Engineer: The target is a DUF4440 domain-containing protein from Burkholderiales.

Target sequence: MTQNPLTPSDSESLLLDLETQRCEAMKRADFARLREILHPGLTHVHAKGQTDDYESYFRAGGTHVDYRQIDRSELKVQVLGSTALMTGRQLLVAVRKDGSGTVRIDSRVMQVWVQEDGQWRQLAFQTTPLEMSITQET

Starting binder sequence: SNMTPEEKRRAELKRKIEKRSKMLAALIKQVKEEEPELGPQAKKYREMLKEAKELLKEAKANFKAGNLEEVAKLVKEALKILHKVSEDIIPY

Analyst: All structures and effects here are computed, and none is confirmed by experiment.

Engineer: The first candidate has H83->L, in the binder's helix 3. What happens?

Analyst: It is predicted to be helpful. Histidine hydrogen-bonds to the target's Q136 and E137 backbone. Leucine gives up those bonds but rests against target S100 and Q136, so nonpolar packing may matter more here. Binder R20 also gains a salt bridge to target E137, and binder L27 meets target D98. This becomes the parent sequence, on which candidates are built.

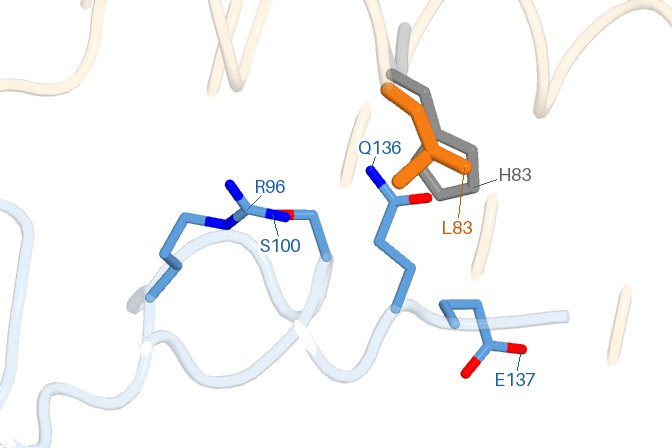
H83->L, with the old side chain gray, the new one orange, and target R96, S100, Q136 and E137 blue. In every panel, a dashed line is a polar contact in that particular model; the text goes by what most predictions agree on, which may be fewer bonds.

Engineer: What about L83->T at the same position?

Analyst: Affinity is expected to fall sharply. The binder can no longer be placed reliably, so its new contacts are unknown. Threonine may be too short and polar to replace leucine against target S100 and Q136.

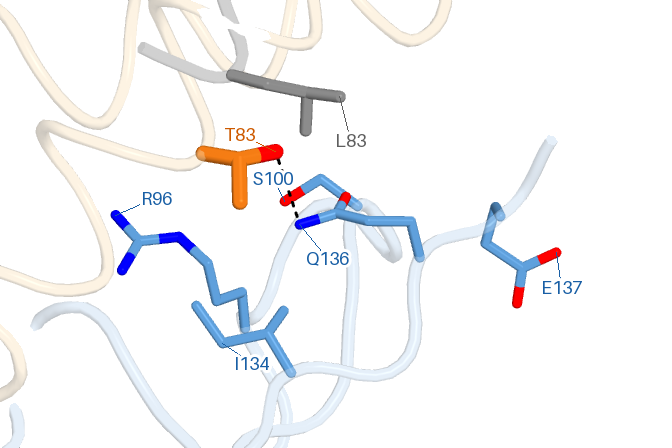
L83->T beside target S100, I134, Q136 and E137.

Engineer: And A26->R + S86->Y, in helices 1 and 3?

Analyst: The pair is predicted to be very harmful. In the parent sequence, A26 touches target D98, while S86 hydrogen-bonds to target D98 and S100. Larger side chains could crowd that loop, but the new arrangement is uncertain and neither substitution can be blamed alone.

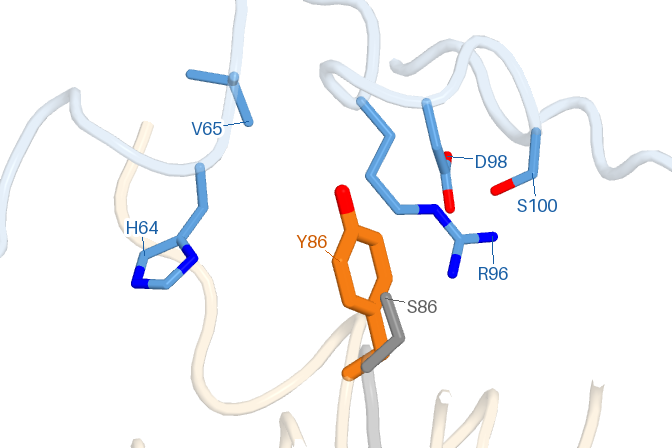
S86->Y near target R96, D98 and S100.

Engineer: How does L83->Q fare?

Analyst: It is expected to reduce affinity greatly, leaving no dependable model of the complex. Glutamine is long enough to reach where leucine meets target S100 and Q136, which suggests that nonpolar character matters as well as size. L83 stays.

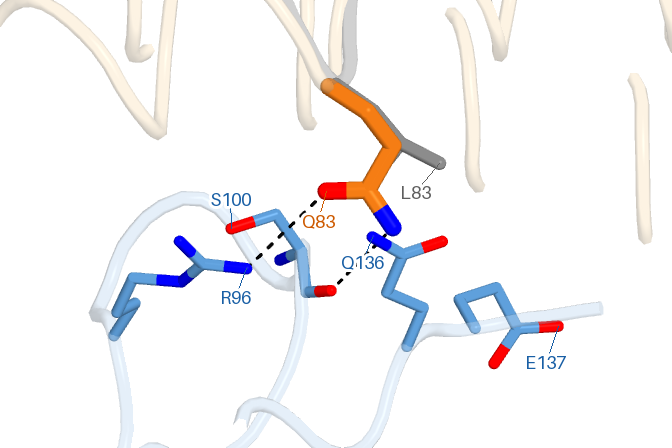
L83->Q with target R96, S100, Q136 and E137.

Engineer: What does M23->N do in helix 1?

Analyst: That substitution is predicted to be harmful. Methionine lies against target D98 and S100. With asparagine the binder's placement is unclear, though a shorter, polar side chain would plausibly cover less of that loop.

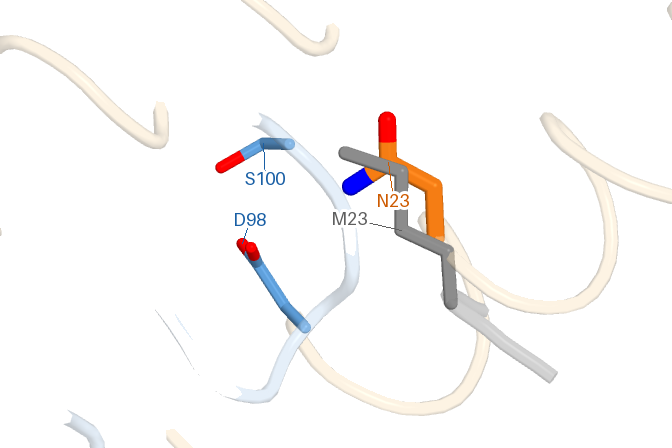
M23->N next to target D98 and S100.

Engineer: Suppose the candidate has R20->H + E87->I, in helices 1 and 3.

Analyst: A large reduction in affinity is expected. Binder R20 forms a salt bridge with target E137, and binder E87 forms them with target K48 and R96. Isoleucine and a mostly neutral histidine would probably forfeit these, but no trustworthy structure emerges and the two effects cannot be separated. Neither is kept.

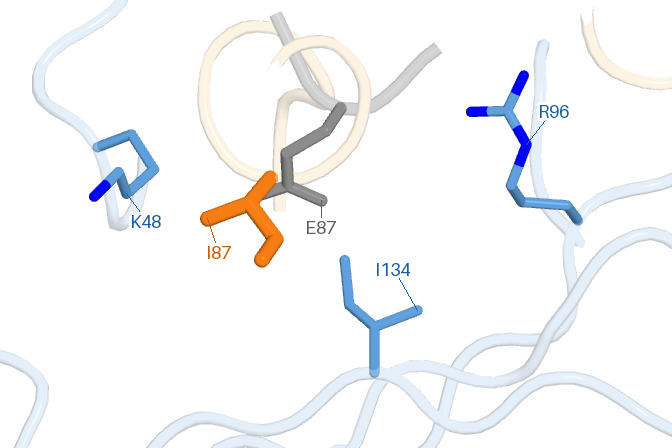
E87->I among target K48, R96 and I134.

Engineer: What about E34->Q + E87->N, in those same helices?

Analyst: Together they are expected to enhance affinity greatly, and both enter the parent sequence. E34 packs against target A60 and hydrogen-bonds to target H64, whereas Q34 only grazes the target's R59 and A60. N87 keeps the backbone hydrogen bond to target K48 and trades glutamate's salt bridges for hydrogen bonds to target R96 and Q136. Binder M23 also reaches target E137, and the binder's E33 backbone bonds to target R59, although binder E37 nears the like-charged target D52. Neutral amides may suit these sites better than acids, but the credit belongs to the pair.

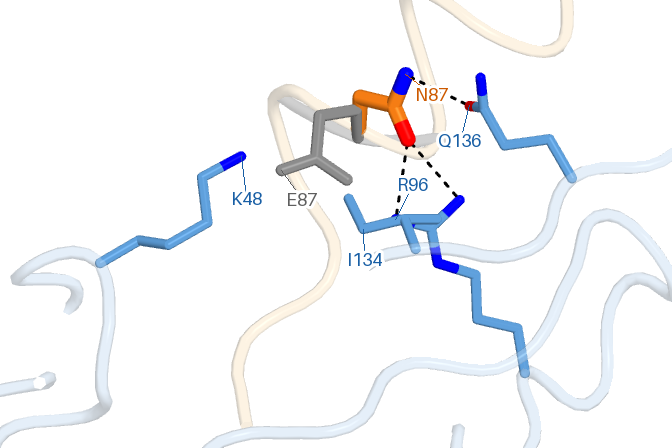
E87->N with target K48, R96 and Q136.

Engineer: How about K16->Q + S86->D, again in helices 1 and 3?

Analyst: This candidate is predicted to be very harmful, and its binding geometry is unresolved. Binder K16 only brushes target T138, while binder S86 hydrogen-bonds to target R96, D98 and S100. Aspartate could be repelled by D98, but the paired change leaves that unproven.

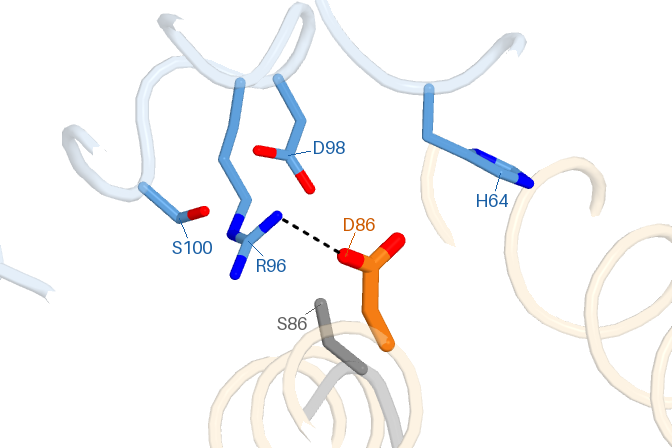
S86->D beside target R96, D98 and S100.

Engineer: What happens with I90->T, in the binder's C-terminal loop?

Analyst: It is expected to enhance affinity. Isoleucine leans on target R96. Threonine loses that contact, and its backbone hydrogen-bonds to target Q50 instead. The smaller, more polar residue may let the tail settle more favorably. T90 joins the parent sequence.

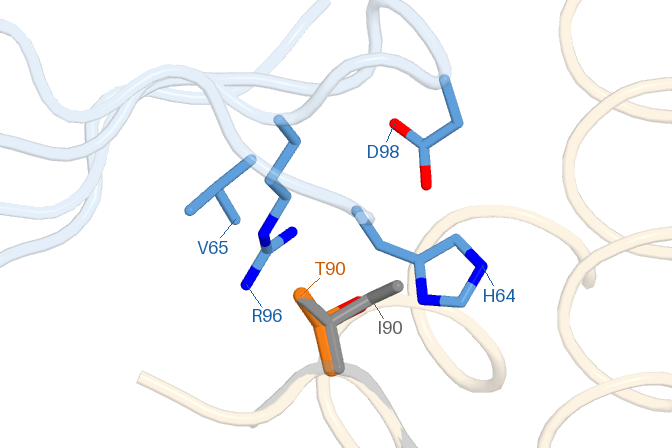
I90->T near target H64, V65, R96 and D98.

Engineer: Back in helix 1, what does Q34->V do?

Analyst: Valine is predicted to be harmful. Glutamine skims target R59, A60 and H64, while valine skims only the latter two, and binder P36 loses its packing against R59. Valine's branching near the backbone is unfavorable in helices and might disturb this stretch.

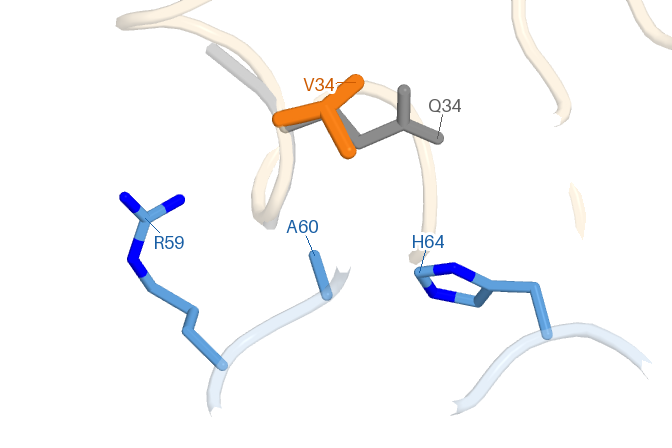
Q34->V with target R59, A60 and H64.

Engineer: And Q30->E, a turn earlier?

Analyst: Reduced affinity is expected. Both side chains contact target H64, but glutamate puts a negative charge near target D98. That repulsion seems to outweigh the contacts binder Y92 gains with target A47 and R96, so Q30 stays.

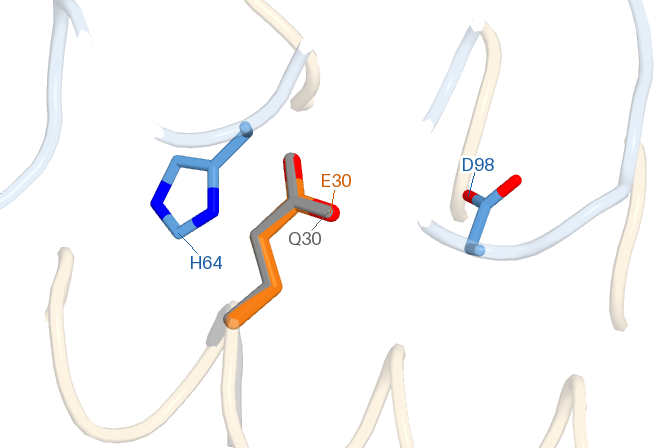
Q30->E alongside target H64 and D98.

Engineer: What comes of P91->T in the tail?

Analyst: It is predicted to be harmless, with no gain. Proline sits against target H46, Q50 and G61. Threonine keeps the first two contacts and hydrogen-bonds to the G61 backbone, but binder T90 loses its bond to Q50. The changes may cancel, and the parent sequence keeps proline.

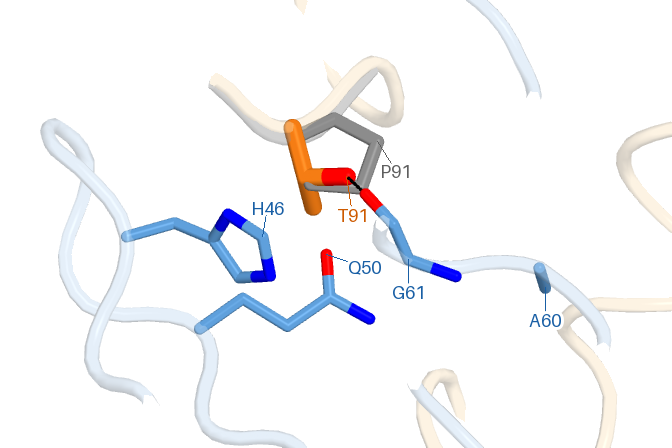
P91->T among target H46, Q50 and G61.

Engineer: What if Q30->E + T90->I come together?

Analyst: Affinity is expected to drop steeply. E30 adds a hydrogen bond to target H64, but binder E33 loses its own. I90 returns to target R96 at the cost of the backbone bond to target Q50, and binder Y92 leaves target V65 while bonding to target A47. Glutamate at 30 and isoleucine at 90 are each disfavored in separate comparisons, so both probably contribute.

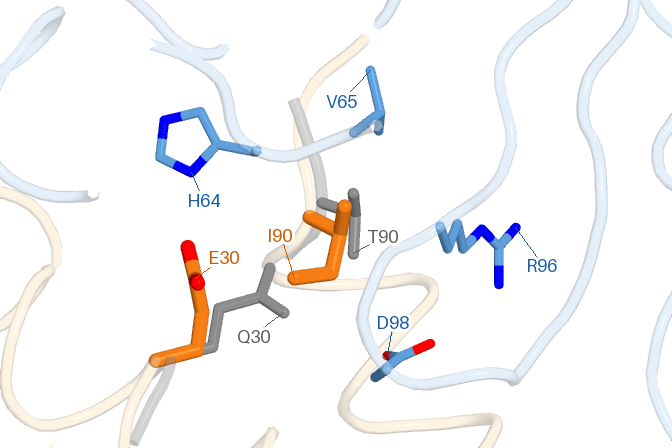
Q30->E + T90->I with target H64, V65, R96 and D98.

Engineer: How does R20->Y, in helix 1, compare with the parent sequence?

Analyst: Predicted affinity is about the same. Arginine makes a salt bridge to target E137 and a hydrogen bond to the target's T138 backbone. Tyrosine loses both, but still lies against E137 and hydrogen-bonds to it, which may compensate. Binder L83 also takes over from M23 in touching E137. R20 is retained.

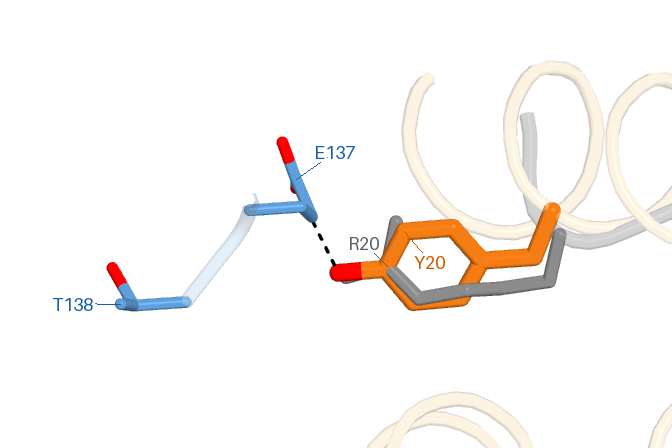
R20->Y beside target E137 and T138.

Engineer: What about reversing a charge in that helix with E33->K?

Analyst: The reversal is predicted to be harmless, though it is not adopted. The backbone bond to target R59 persists, and packing against target H64 replaces glutamate's hydrogen bond there. Binder Q34 and P91 also settle against H64, and the binder's I89 backbone bonds to target Q50, without any net benefit.

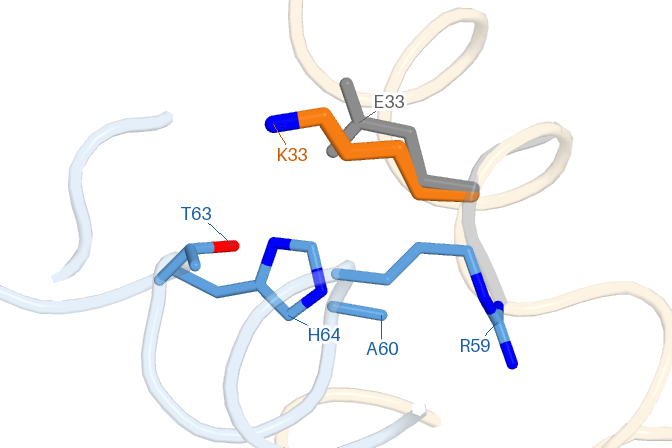
E33->K near target R59, T63 and H64.

Engineer: And Q34->L next door?

Analyst: Affinity is expected to hold steady, so Q34 stays. Leucine turns light contact with target A60 and H64 into fuller packing. Since it is nonpolar like valine, valine's penalty more likely comes from shape or helix preference than from lost polarity.

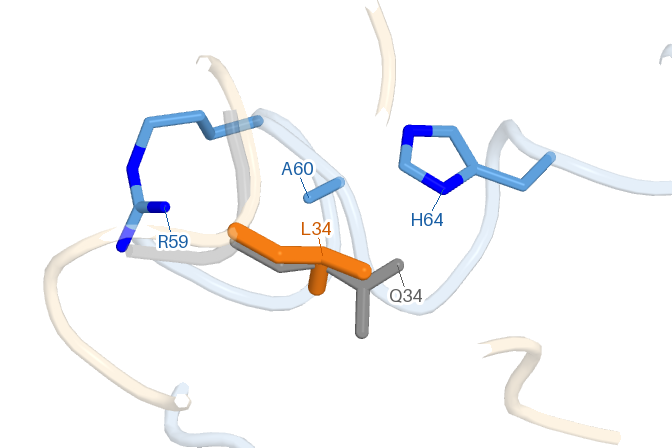
Q34->L beside target R59, A60 and H64.

Engineer: What is the effect of E33->L?

Analyst: It is predicted to be harmless but offers no advantage. Like lysine, leucine keeps the backbone bond to target R59 and rests on target H64 in place of hydrogen-bonding to it. A backbone bond needs no particular side chain, which may explain the tolerance.

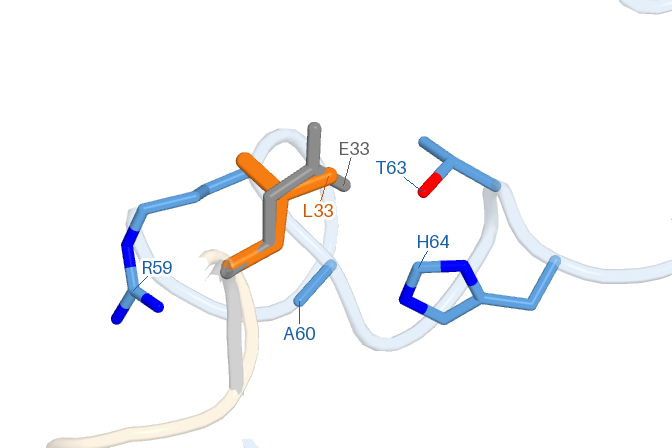
E33->L with target R59, T63 and H64.

Engineer: How does L27->K, also in helix 1, turn out?

Analyst: It is expected to reduce affinity. Lysine keeps leucine's contact with target D98 and adds a salt bridge. However, binder M23 loses its packing against target D98 and E137, and binder S86 loses its hydrogen bond to target R96. The new charge pair apparently fails to repay those losses.

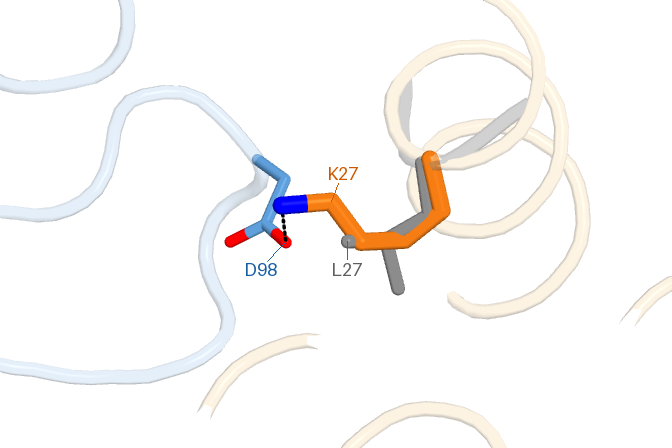
L27->K next to target D98.

Engineer: And R20->K?

Analyst: Little change in affinity is predicted. Lysine reproduces arginine's packing and salt bridge with target E137, along with the hydrogen bond to the target's T138 backbone, as seems reasonable for another long, positive side chain. The parent sequence is unchanged.

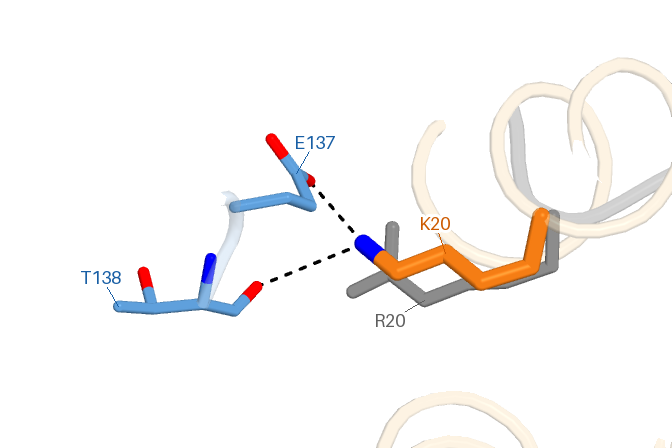
R20->K with target E137 and T138.

Engineer: Which design is best overall?

Analyst: The one carrying E34->Q + H83->L + E87->N + I90->T. Its modelled interface is confident, and its affinity is expected to be greatly enhanced over the start.

Final sequence: SNMTPEEKRRAELKRKIEKRSKMLAALIKQVKEQEPELGPQAKKYREMLKEAKELLKEAKANFKAGNLEEVAKLVKEALKILLKVSNDITPY

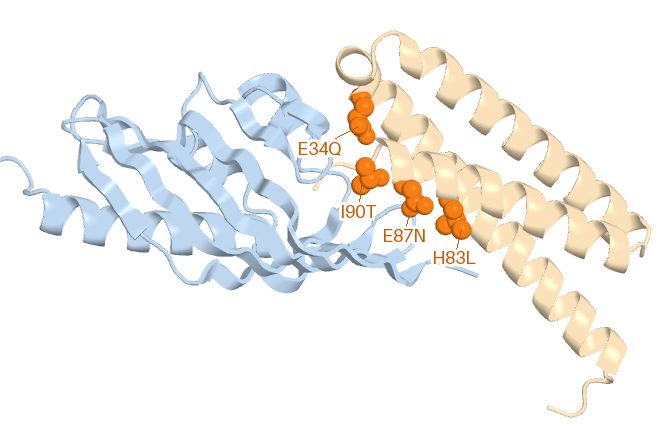
The final complex, with the target pale blue, the binder pale orange, and side chains that differ from the start as orange spheres.

Engineer: So what does this target want from a binder?

Analyst: In helix 3, the predictions favor nonpolar leucine at 83 against target S100 and Q136, a small serine at 86 bonding to target R96, D98 and S100, and neutral asparagine at 87 bonding to target R96 and Q136. The evidence at 86 and 87 comes only from paired substitutions. In the tail they favor threonine at 90, with proline or threonine at 91. Binder Y92 covers the target's hydrophobic V65, V103 and I105, though no candidate varies it.

In helix 1, they favor nonpolar M23 and L27 against the target's D98 loop, neutral glutamine at 30, and glutamine or leucine at 34. Position 20 can engage target E137 with arginine, lysine or tyrosine, and position 33 accepts glutamate, lysine or leucine.

The predictions argue against polar replacements at 23, 27 and 83, valine at 34, and negative charge at 30. More tentatively, they disfavor bulk or negative charge at 86. An added salt bridge can come with lower predicted affinity when neighboring contacts are lost.